# Substitutions in a nanobody designed against a DUF4376 domain-containing protein

The target is a DUF4376 domain-containing protein from *Methyloversatilis*.

Target sequence: MGILYSAETGGFYLTRVHGDSIPQDAVNITADEHVSLLSGMSSGLRIVPGDGGVPLLQSPDEASIDELRGRKMLEIEQARDAAIVGGFDFNGTRFDSDAKSIQRINGAVTLSLLNPAFETDWITFDNSLVTLNATQLAGLGVAAGLHEKAQIFRARQLKDQALAATTREQLAAITW

Starting nanobody, numbered sequentially rather than by an antibody scheme: EVQLVESGGGLVQAGGSLRLSCVASGISYDSLAMAWYRQPPGNERDWVATIVLDITFYADSVKGRFTVSRDNAKNTLYLQMNSLEPEDTATYYCWDNILRIWGQGTLVTVSS

The two are predicted to dock like this:
């Protein structure tokens, strides 16, 4: 029983079944090789052509460098977005940085610019209560802006590294 | 890689002064939001002072006695500590709010 593998089609063929339909690039394999390849596929590996068109088992971790670059770019963007809304530190306390919280900070800063005696209570990241005066609100607003800017620029820097990378090792080394 | 290195700690008598420094080692570095913390023996780290751009903030326990400042040309954060009290005894740490990194700390001991 003749079993063949075609690198061009990725398919297996039988001499007595497929006859003239067998691609001309196909190479003979043994029945034991065929069983081993199918067993590898069922355990999560993929079949790829090797030297001379001989089928080999490959780990899914062998994605192309372009695929890996695309995955890295998305990871960086997701980490950036998570960091932006993940809170920030100011004066020994952590503050929320979700969009509604930033709107409240900006509104309070506006009030504090119009009234130097303005004070307000604030609920922090961990649900504690603090009182903030106008100067503290100004500092909080600046800290919030610097936090967002830092995440955006960190992401830009890492994405530039990912775009410049020419090896899988270089891509893998880029971390948030 | 940026590292923060504190210096200037030591033994001083009550009423004395010390000036702590925190130098960012490595390439030029433009952190605009930094802070000092301290950890008294057997206690947790407490916030001491913050500088955000040119705006400074102080914990109530150190107001009027401590001054935080920055020299951007030297990438150095300072803490001038005057009228020191035994309660100021602690390891003092520099903190970068943006990079979220700590220095290794410098011990200040204030004797009565």
């Amino acid at each position: 029983m003749g079993i063949l593998y075609s690198a061009e089609t990725g398919g297996f063929y039988l001499t007595r079944v497929h006859g003239d339909s067998i691609p001309q690039d196909a190479v003979n394999i043994t029945a034991d090789e065929h069983v081993s390849l199918l067993s590898g596929m069922s355990s999560g590996l993929r079949i790829v052509p090797g030297d001379g068109g001989v089928p080999l088992l490959q780990s899914p971790d062998e994605a192309s460098i372009d695929e890996l670059r695309g995955r890295k770019m998305l990871e960086i963007e997701q980490a950036r977005d998570a960091a932006i809304v993940g809170g920030f530190d100011f004066n020994g306390t952590r503050f929320d940085s979700d969009a509604k919280s930033i709107q409240r900070i900006n509104g309070a800063v506006t009030l504090s610019l119009l009234n130097p005696a303005f004070e307000t209570d604030w609920i922090t990241f961990d649900n504690s209560l603090v009182t903030l005066n106008a100067t503290q609100l100004a500092g909080l607003g600046v800290a919030a802006g610097l936090h967002e800017k830092a995440q955006i620029f960190r992401a830009r820097q890492l994405k530039d590294q990912a775009l410049a990378a020419t090896t899988r090792e270089q891509l893998a080394a880029i971390t948030w | 890689e940026v590292q923060l290195v504190e210096s200037g700690g030591g033994l001083v008598q009550a009423g004395g002064s010390l000036r702590l420094s925190c130098v960012a080692s490595g390439i030029s570095y433009d952190s605009l939001a930094m802070a000092w913390y301290r950890q008294p023996p057997g206690n947790e780290r407490d916030w001491v002072a913050t500088i955000v751009l040119d705006i400074t903030f102080y914990a109530d326990s150190v107001k009027g006695r401590f001054t935080v400042s920055r020299d951007n040309a030297k990438n150095t954060l300072y803490l001038q500590m005057n009228s020191l009290e035994p309660e100021d005894t602690a390891t003092y740490y520099c903190w970068d709010n943006i990079l979220r990194i700590w220095g290794q700390g410098t011990l200040v001991t204030v004797s009565s």

All structures and effects on binding are computed predictions, and none has been tested by experiment.

## 1. Serine in place of Phe57

With serine in place of Phe57 in the binder's CDR2, predicted affinity falls sharply. In the starting design, the phenyl ring lies against target Phe90 and Asn91 and the helical residues Thr135, Gln136 and Gly139. The variant cannot be placed reliably on the target, plausibly because a small polar side chain leaves this patch uncovered. The starting design remains the template, the best design so far.

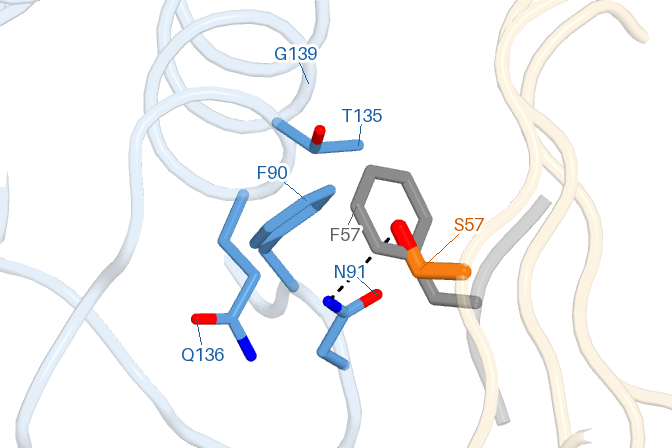
Serine (orange) in place of binder Phe57 (gray), with target Phe90, Asn91, Thr135, Gln136 and Gly139 in blue. Only one of the repeated predictions is pictured each time, with dashes for its possible hydrogen bonds; some don't hold up in repeat predictions, and the text doesn't count them.

## 2. Tyrosine in place of Phe57

The variant with tyrosine in place of binder Phe57 comes out behind the template in the prediction. The ring still meets target Phe90, Asn91, Thr135 and Gln136, and the residue now hydrogen-bonds to the backbone of Thr135 and Gly139. Binder Asn97 also gains a hydrogen bond to the backbone of target Asp89. These bonds may not repay the cost of stripping water from the added hydroxyl. Phe57 stays.

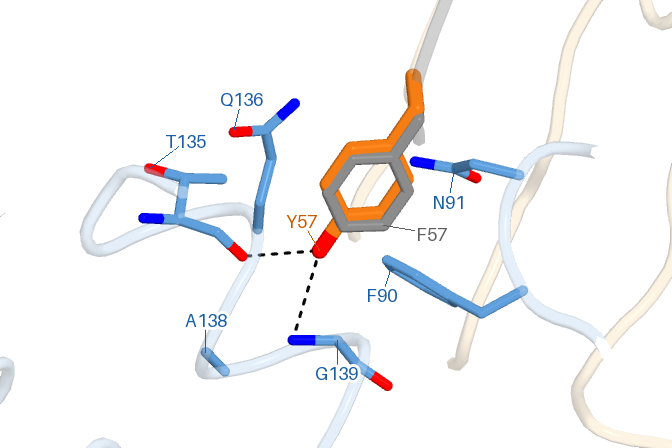
Tyrosine in place of Phe57, with target Phe90, Asn91, Thr135, Gln136, Ala138 and Gly139.

## 3. Glutamine in place of Phe57

Glutamine in place of binder Phe57 underperforms heavily in silico and is dropped. No dependable binding arrangement emerges, so new contacts cannot be assigned. A flexible polar amide is probably a poor substitute for a flat, nonpolar ring between target Phe90 and the helix.

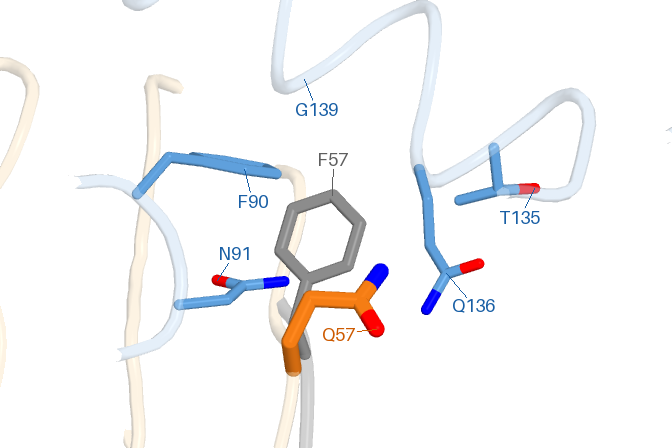
Glutamine in place of Phe57, beside target Phe90, Asn91, Thr135, Gln136 and Gly139.

## 4. Valine in place of Leu53, arginine in place of Ile98

Combining valine in place of Leu53 in CDR2 with arginine in place of Ile98 in CDR3 puts the variant far behind in the prediction. In the template, Leu53 touches target Val142, while Ile98 rests on target Leu146 and Ala150. The variant's position on the target is uncertain. Valine shortens one side chain and arginine brings charge to a nonpolar helical surface, so either could be responsible. Neither is kept.

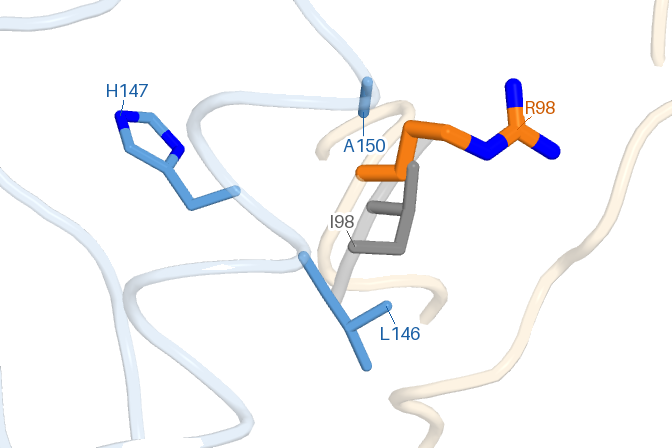
Arginine in place of Ile98, with target Leu146, His147 and Ala150.

## 5. Tryptophan in place of Phe57

Tryptophan in place of binder Phe57 makes predicted affinity fall steeply, and the template stands. The modeled complex is too uncertain to interpret. Although tryptophan is aromatic, its larger double ring may fit poorly where phenylalanine lies against target Phe90 and Gly139.

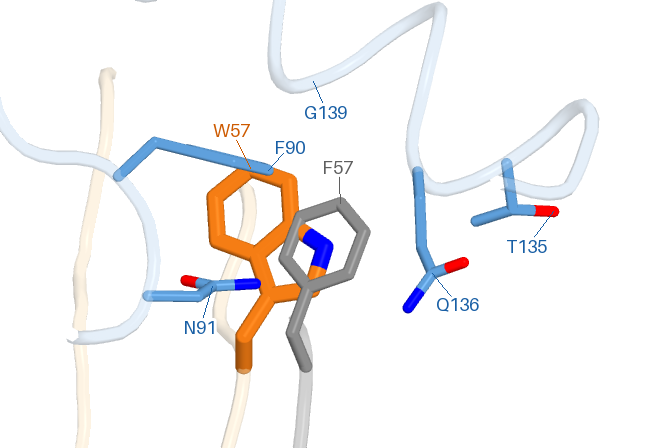
Tryptophan in place of Phe57, with target Phe90, Asn91, Thr135, Gln136 and Gly139.

## 6. Lysine in place of Asn97

With lysine in place of Asn97 in CDR3, the variant comes out far behind in the prediction and is discarded. Asn97 only grazes target Asp89. Lysine could in principle pair with that carboxylate, yet the variant finds no convincing placement. The faint original contact does not explain so large a loss.

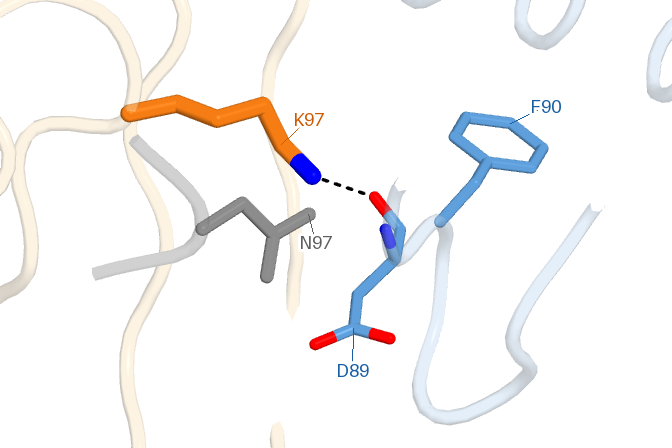
Lysine in place of Asn97, with target Asp89 and Phe90.

## 7. Proline in place of Asn97, aspartate in place of Arg100

Two CDR3 substitutions, proline in place of Asn97 and aspartate in place of Arg100, together underperform by a wide margin in silico. In the template, Asn97 brushes target Asp89, and Arg100 forms a salt bridge with Asp89 while lying near the positive target Arg94. The variant has no well-defined binding mode. Proline restricts the backbone and aspartate reverses a charge, but their effects cannot be separated here. The pair is rejected.

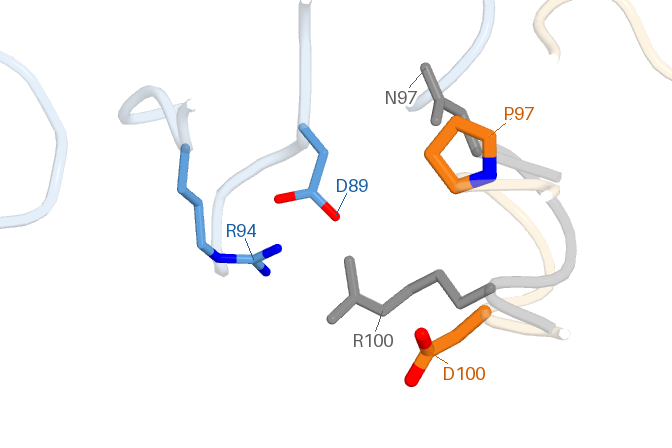
Aspartate in place of Arg100 and proline in place of Asn97, overlaid on the template's pose, with target Asp89 and Arg94.

## 8. Aspartate in place of Arg100

On its own, aspartate in place of binder Arg100 leaves predicted affinity about level. Asp100 makes no persistent target contact, so the salt bridge to target Asp89 and the like-charge approach to target Arg94 both disappear, and may roughly cancel. This suggests that the loss in variant 7 comes from proline in that sequence context, or from the combination. The template keeps Arg100.

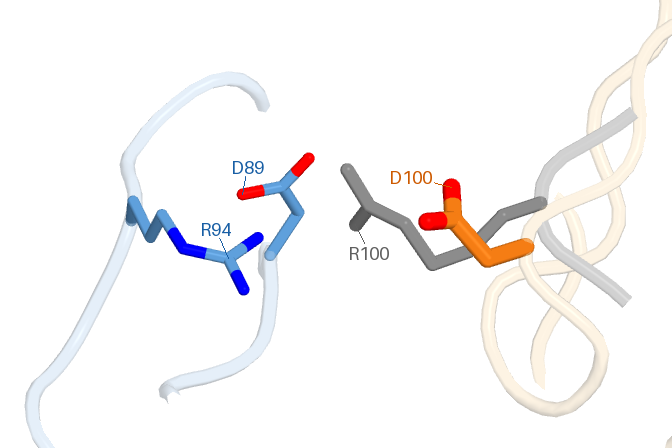
Aspartate in place of Arg100, with target Asp89 and Arg94.

## 9. Leucine in place of Ser31

With leucine in place of Ser31 in CDR1, predicted affinity rises. Neither side chain touches the target consistently, so the contacts do not explain the gain. An indirect effect on the loop is possible, since neighboring Leu32 meets target Leu146. This variant becomes the template.

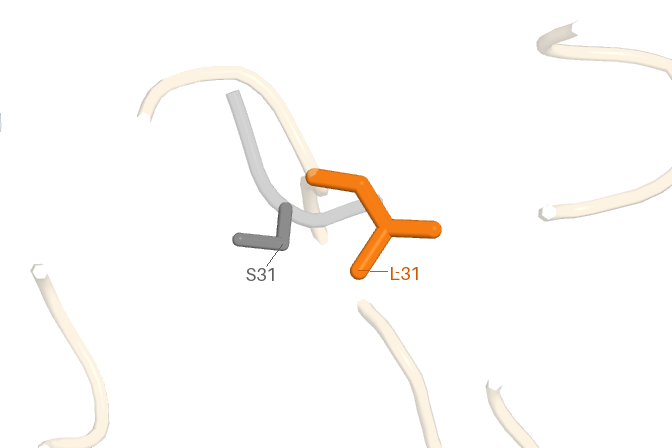
Leucine in place of Ser31, with no target residue near enough to be drawn.

## 10. Methionine in place of Phe57

Methionine in place of binder Phe57 underperforms the new template in silico. It keeps contact with target Phe90 and Gln136 but gives up Asn91, Thr135 and Gly139. Elsewhere, binder Tyr37 gains a hydrogen bond to the backbone of target Gly92, binder Ile55 reaches target Ala138, and binder Val52 leaves Phe90. A flexible nonpolar chain appears to cover this patch less fully than the ring, which is retained.

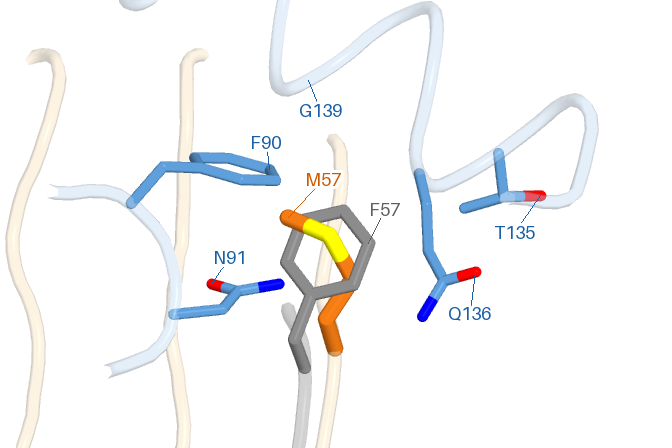
Methionine in place of Phe57, with target Phe90, Asn91, Thr135, Gln136 and Gly139.

## 11. Phenylalanine in place of Ala33

Phenylalanine in place of Ala33 in CDR1 comes out ahead in the prediction. Alanine's methyl group scarcely reaches target Leu146, whereas the ring sits against target Phe90, Ala143 and Leu146. It probably fills nonpolar space between strand and helix, outweighing the lost contact between binder Val52 and Phe90. Phe33 joins Leu31 in the template.

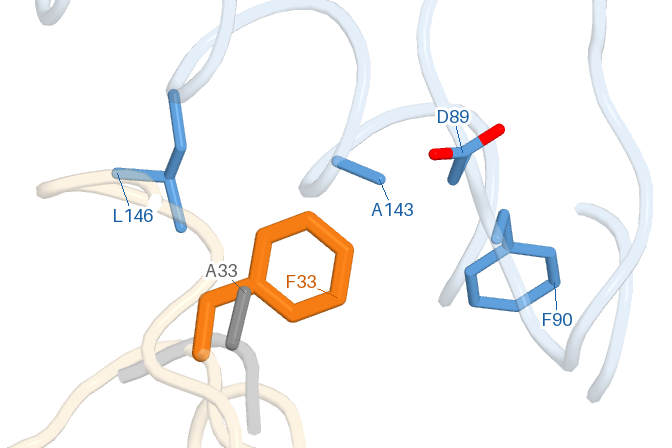
Phenylalanine in place of Ala33, with target Asp89, Phe90, Ala143 and Leu146.

## 12. Leucine in place of Thr50

With leucine in place of Thr50 in CDR2, predicted affinity falls greatly. Threonine hydrogen-bonds to target Asn91. Leucine presses against Asn91 and Phe90 but lacks a polar side-chain group, and binder Phe33 loses its contact with Phe90. The likely costs are an unpaired target amide and crowding of the nearby ring. Thr50 stays.

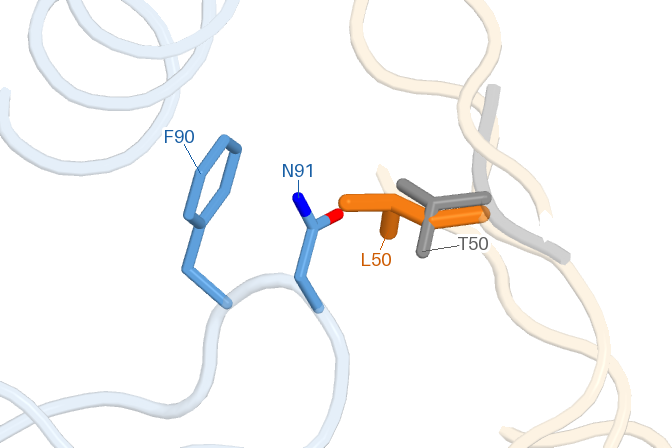
Leucine in place of Thr50, with target Phe90 and Asn91.

## 13. Isoleucine in place of Val52, proline in place of Asn97

The variant with isoleucine in place of Val52 in CDR2 and proline in place of Asn97 in CDR3 outperforms the template in silico. Val52 meets only target Val142, while Ile52, larger by one carbon, also reaches Gly139, Ala143 and Leu146. Pro97 skims target Asp89 much as asparagine does. Broader coverage of the helix is a plausible explanation, although neither substitution is tested alone. Despite variant 7, proline is evidently acceptable in this setting. Both substitutions are carried forward.

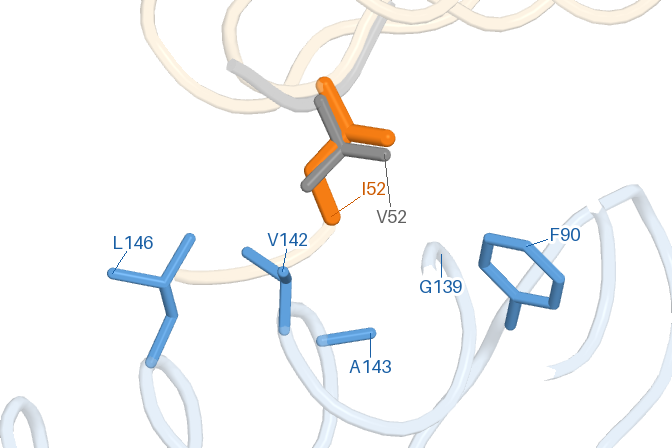
Isoleucine in place of Val52, with target Phe90, Gly139, Val142, Ala143 and Leu146.

## 14. Alanine in place of Leu99

Alanine in place of Leu99 in CDR3 roughly ties with the template in the prediction. Neither residue has a lasting contact with the target, consistent with a side chain that contributes little to the interface. Leu99 is retained.

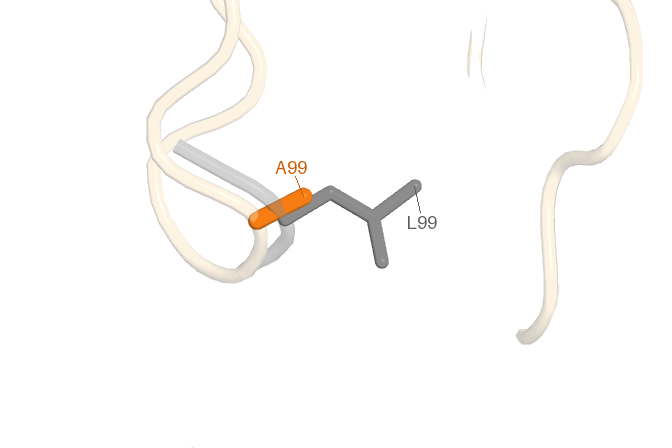
Alanine in place of Leu99, with no target residue close enough to show.

## 15. Phenylalanine in place of Ile52

Phenylalanine in place of binder Ile52 causes a large fall in predicted affinity. Isoleucine fits against target Gly139, Val142, Ala143 and Leu146, whereas the variant yields no trustworthy complex. A space that accepts valine and isoleucine may be too tight for a rigid ring, particularly with binder Phe33 on the same stretch of helix. Ile52 stays.

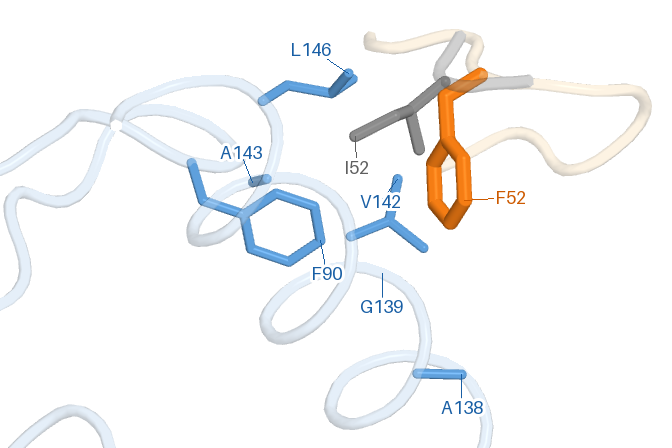
Phenylalanine in place of Ile52, with target Phe90, Ala138, Gly139, Val142, Ala143 and Leu146.

## 16. Tryptophan in place of Phe57, methionine in place of Arg100

Tryptophan in place of binder Phe57, paired with methionine in place of Arg100, comes out far behind in the prediction. Trp57 touches the same target residues as phenylalanine, while Met100 gives up the salt bridge to target Asp89 and only grazes Gln151. Binder Phe33, Ile52 and Leu53 lose contact with target Phe90, Leu146 and Val142, respectively. The larger ring may loosen the surrounding packing, a reading consistent with variants 5 and 8, though methionine could contribute. Neither substitution is adopted.

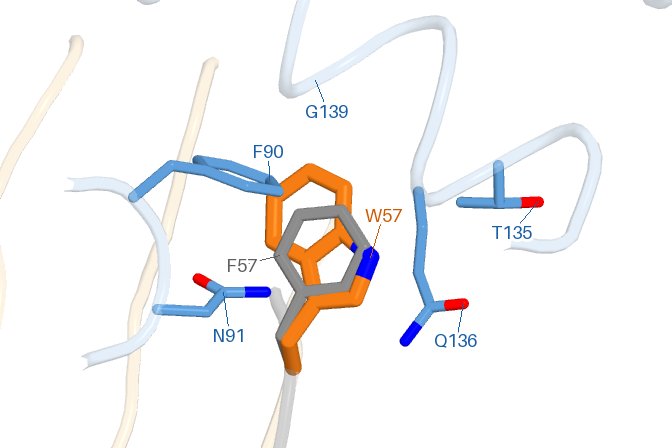
Tryptophan in place of Phe57, beside target Phe90, Asn91, Thr135, Gln136 and Gly139.

## 17. Histidine in place of Phe57

With histidine in place of binder Phe57, the variant strongly underperforms in silico. Histidine retains contact with target Phe90, Asn91, Thr135 and Gln136 but not Gly139, and binder Tyr37 gains contact with target Gly92. The smaller, more polar ring probably covers the patch less well and costs more to bury. The template is unchanged.

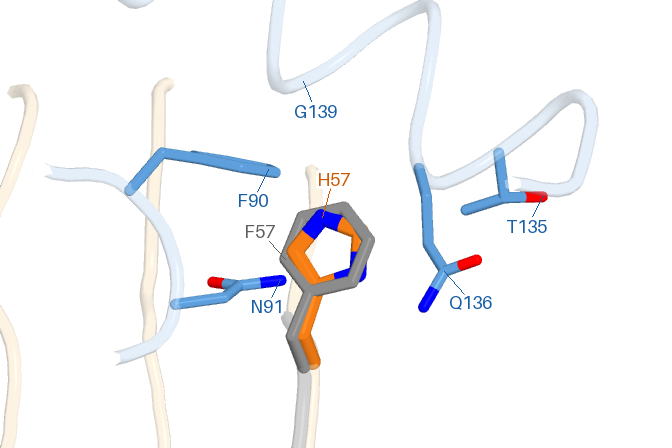
Histidine in place of Phe57, with target Phe90, Asn91, Thr135, Gln136 and Gly139.

## Final design and what the predictions favor

The best design overall is variant 13, which comes out far ahead of the start in the prediction and has a confidently modeled interface. It carries leucine in place of Ser31, phenylalanine in place of Ala33, isoleucine in place of Val52 and proline in place of Asn97.

Final sequence: EVQLVESGGGLVQAGGSLRLSCVASGISYDLLFMAWYRQPPGNERDWVATIILDITFYADSVKGRFTVSRDNAKNTLYLQMNSLEPEDTATYYCWDPILRIWGQGTLVTVSS

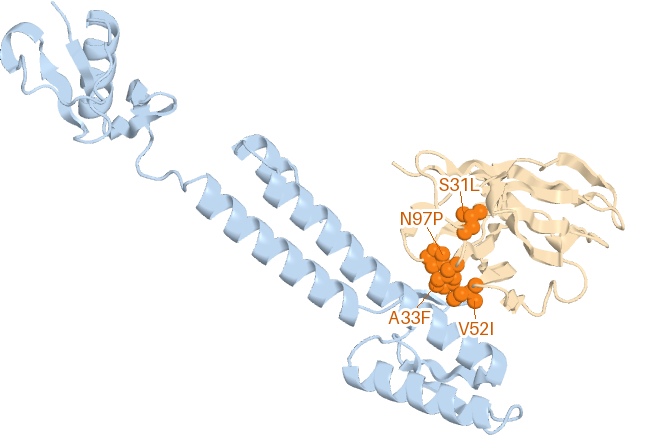
The final complex, with the target pale blue, the binder pale orange and side chains that differ from the start as orange spheres.

The predictions favor closely fitted nonpolar side chains over target Phe90 and the helical surface from Thr135 to His147. Binder position 57 prefers phenylalanine to every alternative tried: tyrosine and methionine fall behind, and serine, glutamine, histidine and tryptophan fall far behind. Position 33 favors a phenyl ring spanning strand and helix, and position 52 a branched aliphatic residue such as isoleucine. Binder Leu53 and Ile98 extend the nonpolar cover along the helix, and changing them together is costly. At the target's Asn91–Gly92 loop, binder framework residue Trp47 supplies packing, while position 50 favors the small, hydrogen-bonding threonine over leucine.

Binder Leu31 is favored without a direct contact, whereas the value of Pro97 alone is unresolved. Positions 99 and 100 appear more tolerant, and the salt bridge from Arg100 seems to add little overall. The predictions argue against polarity or extra bulk at 57, a ring at 52, lysine at 97, and trading the hydrogen bond at 50 for a larger nonpolar side chain.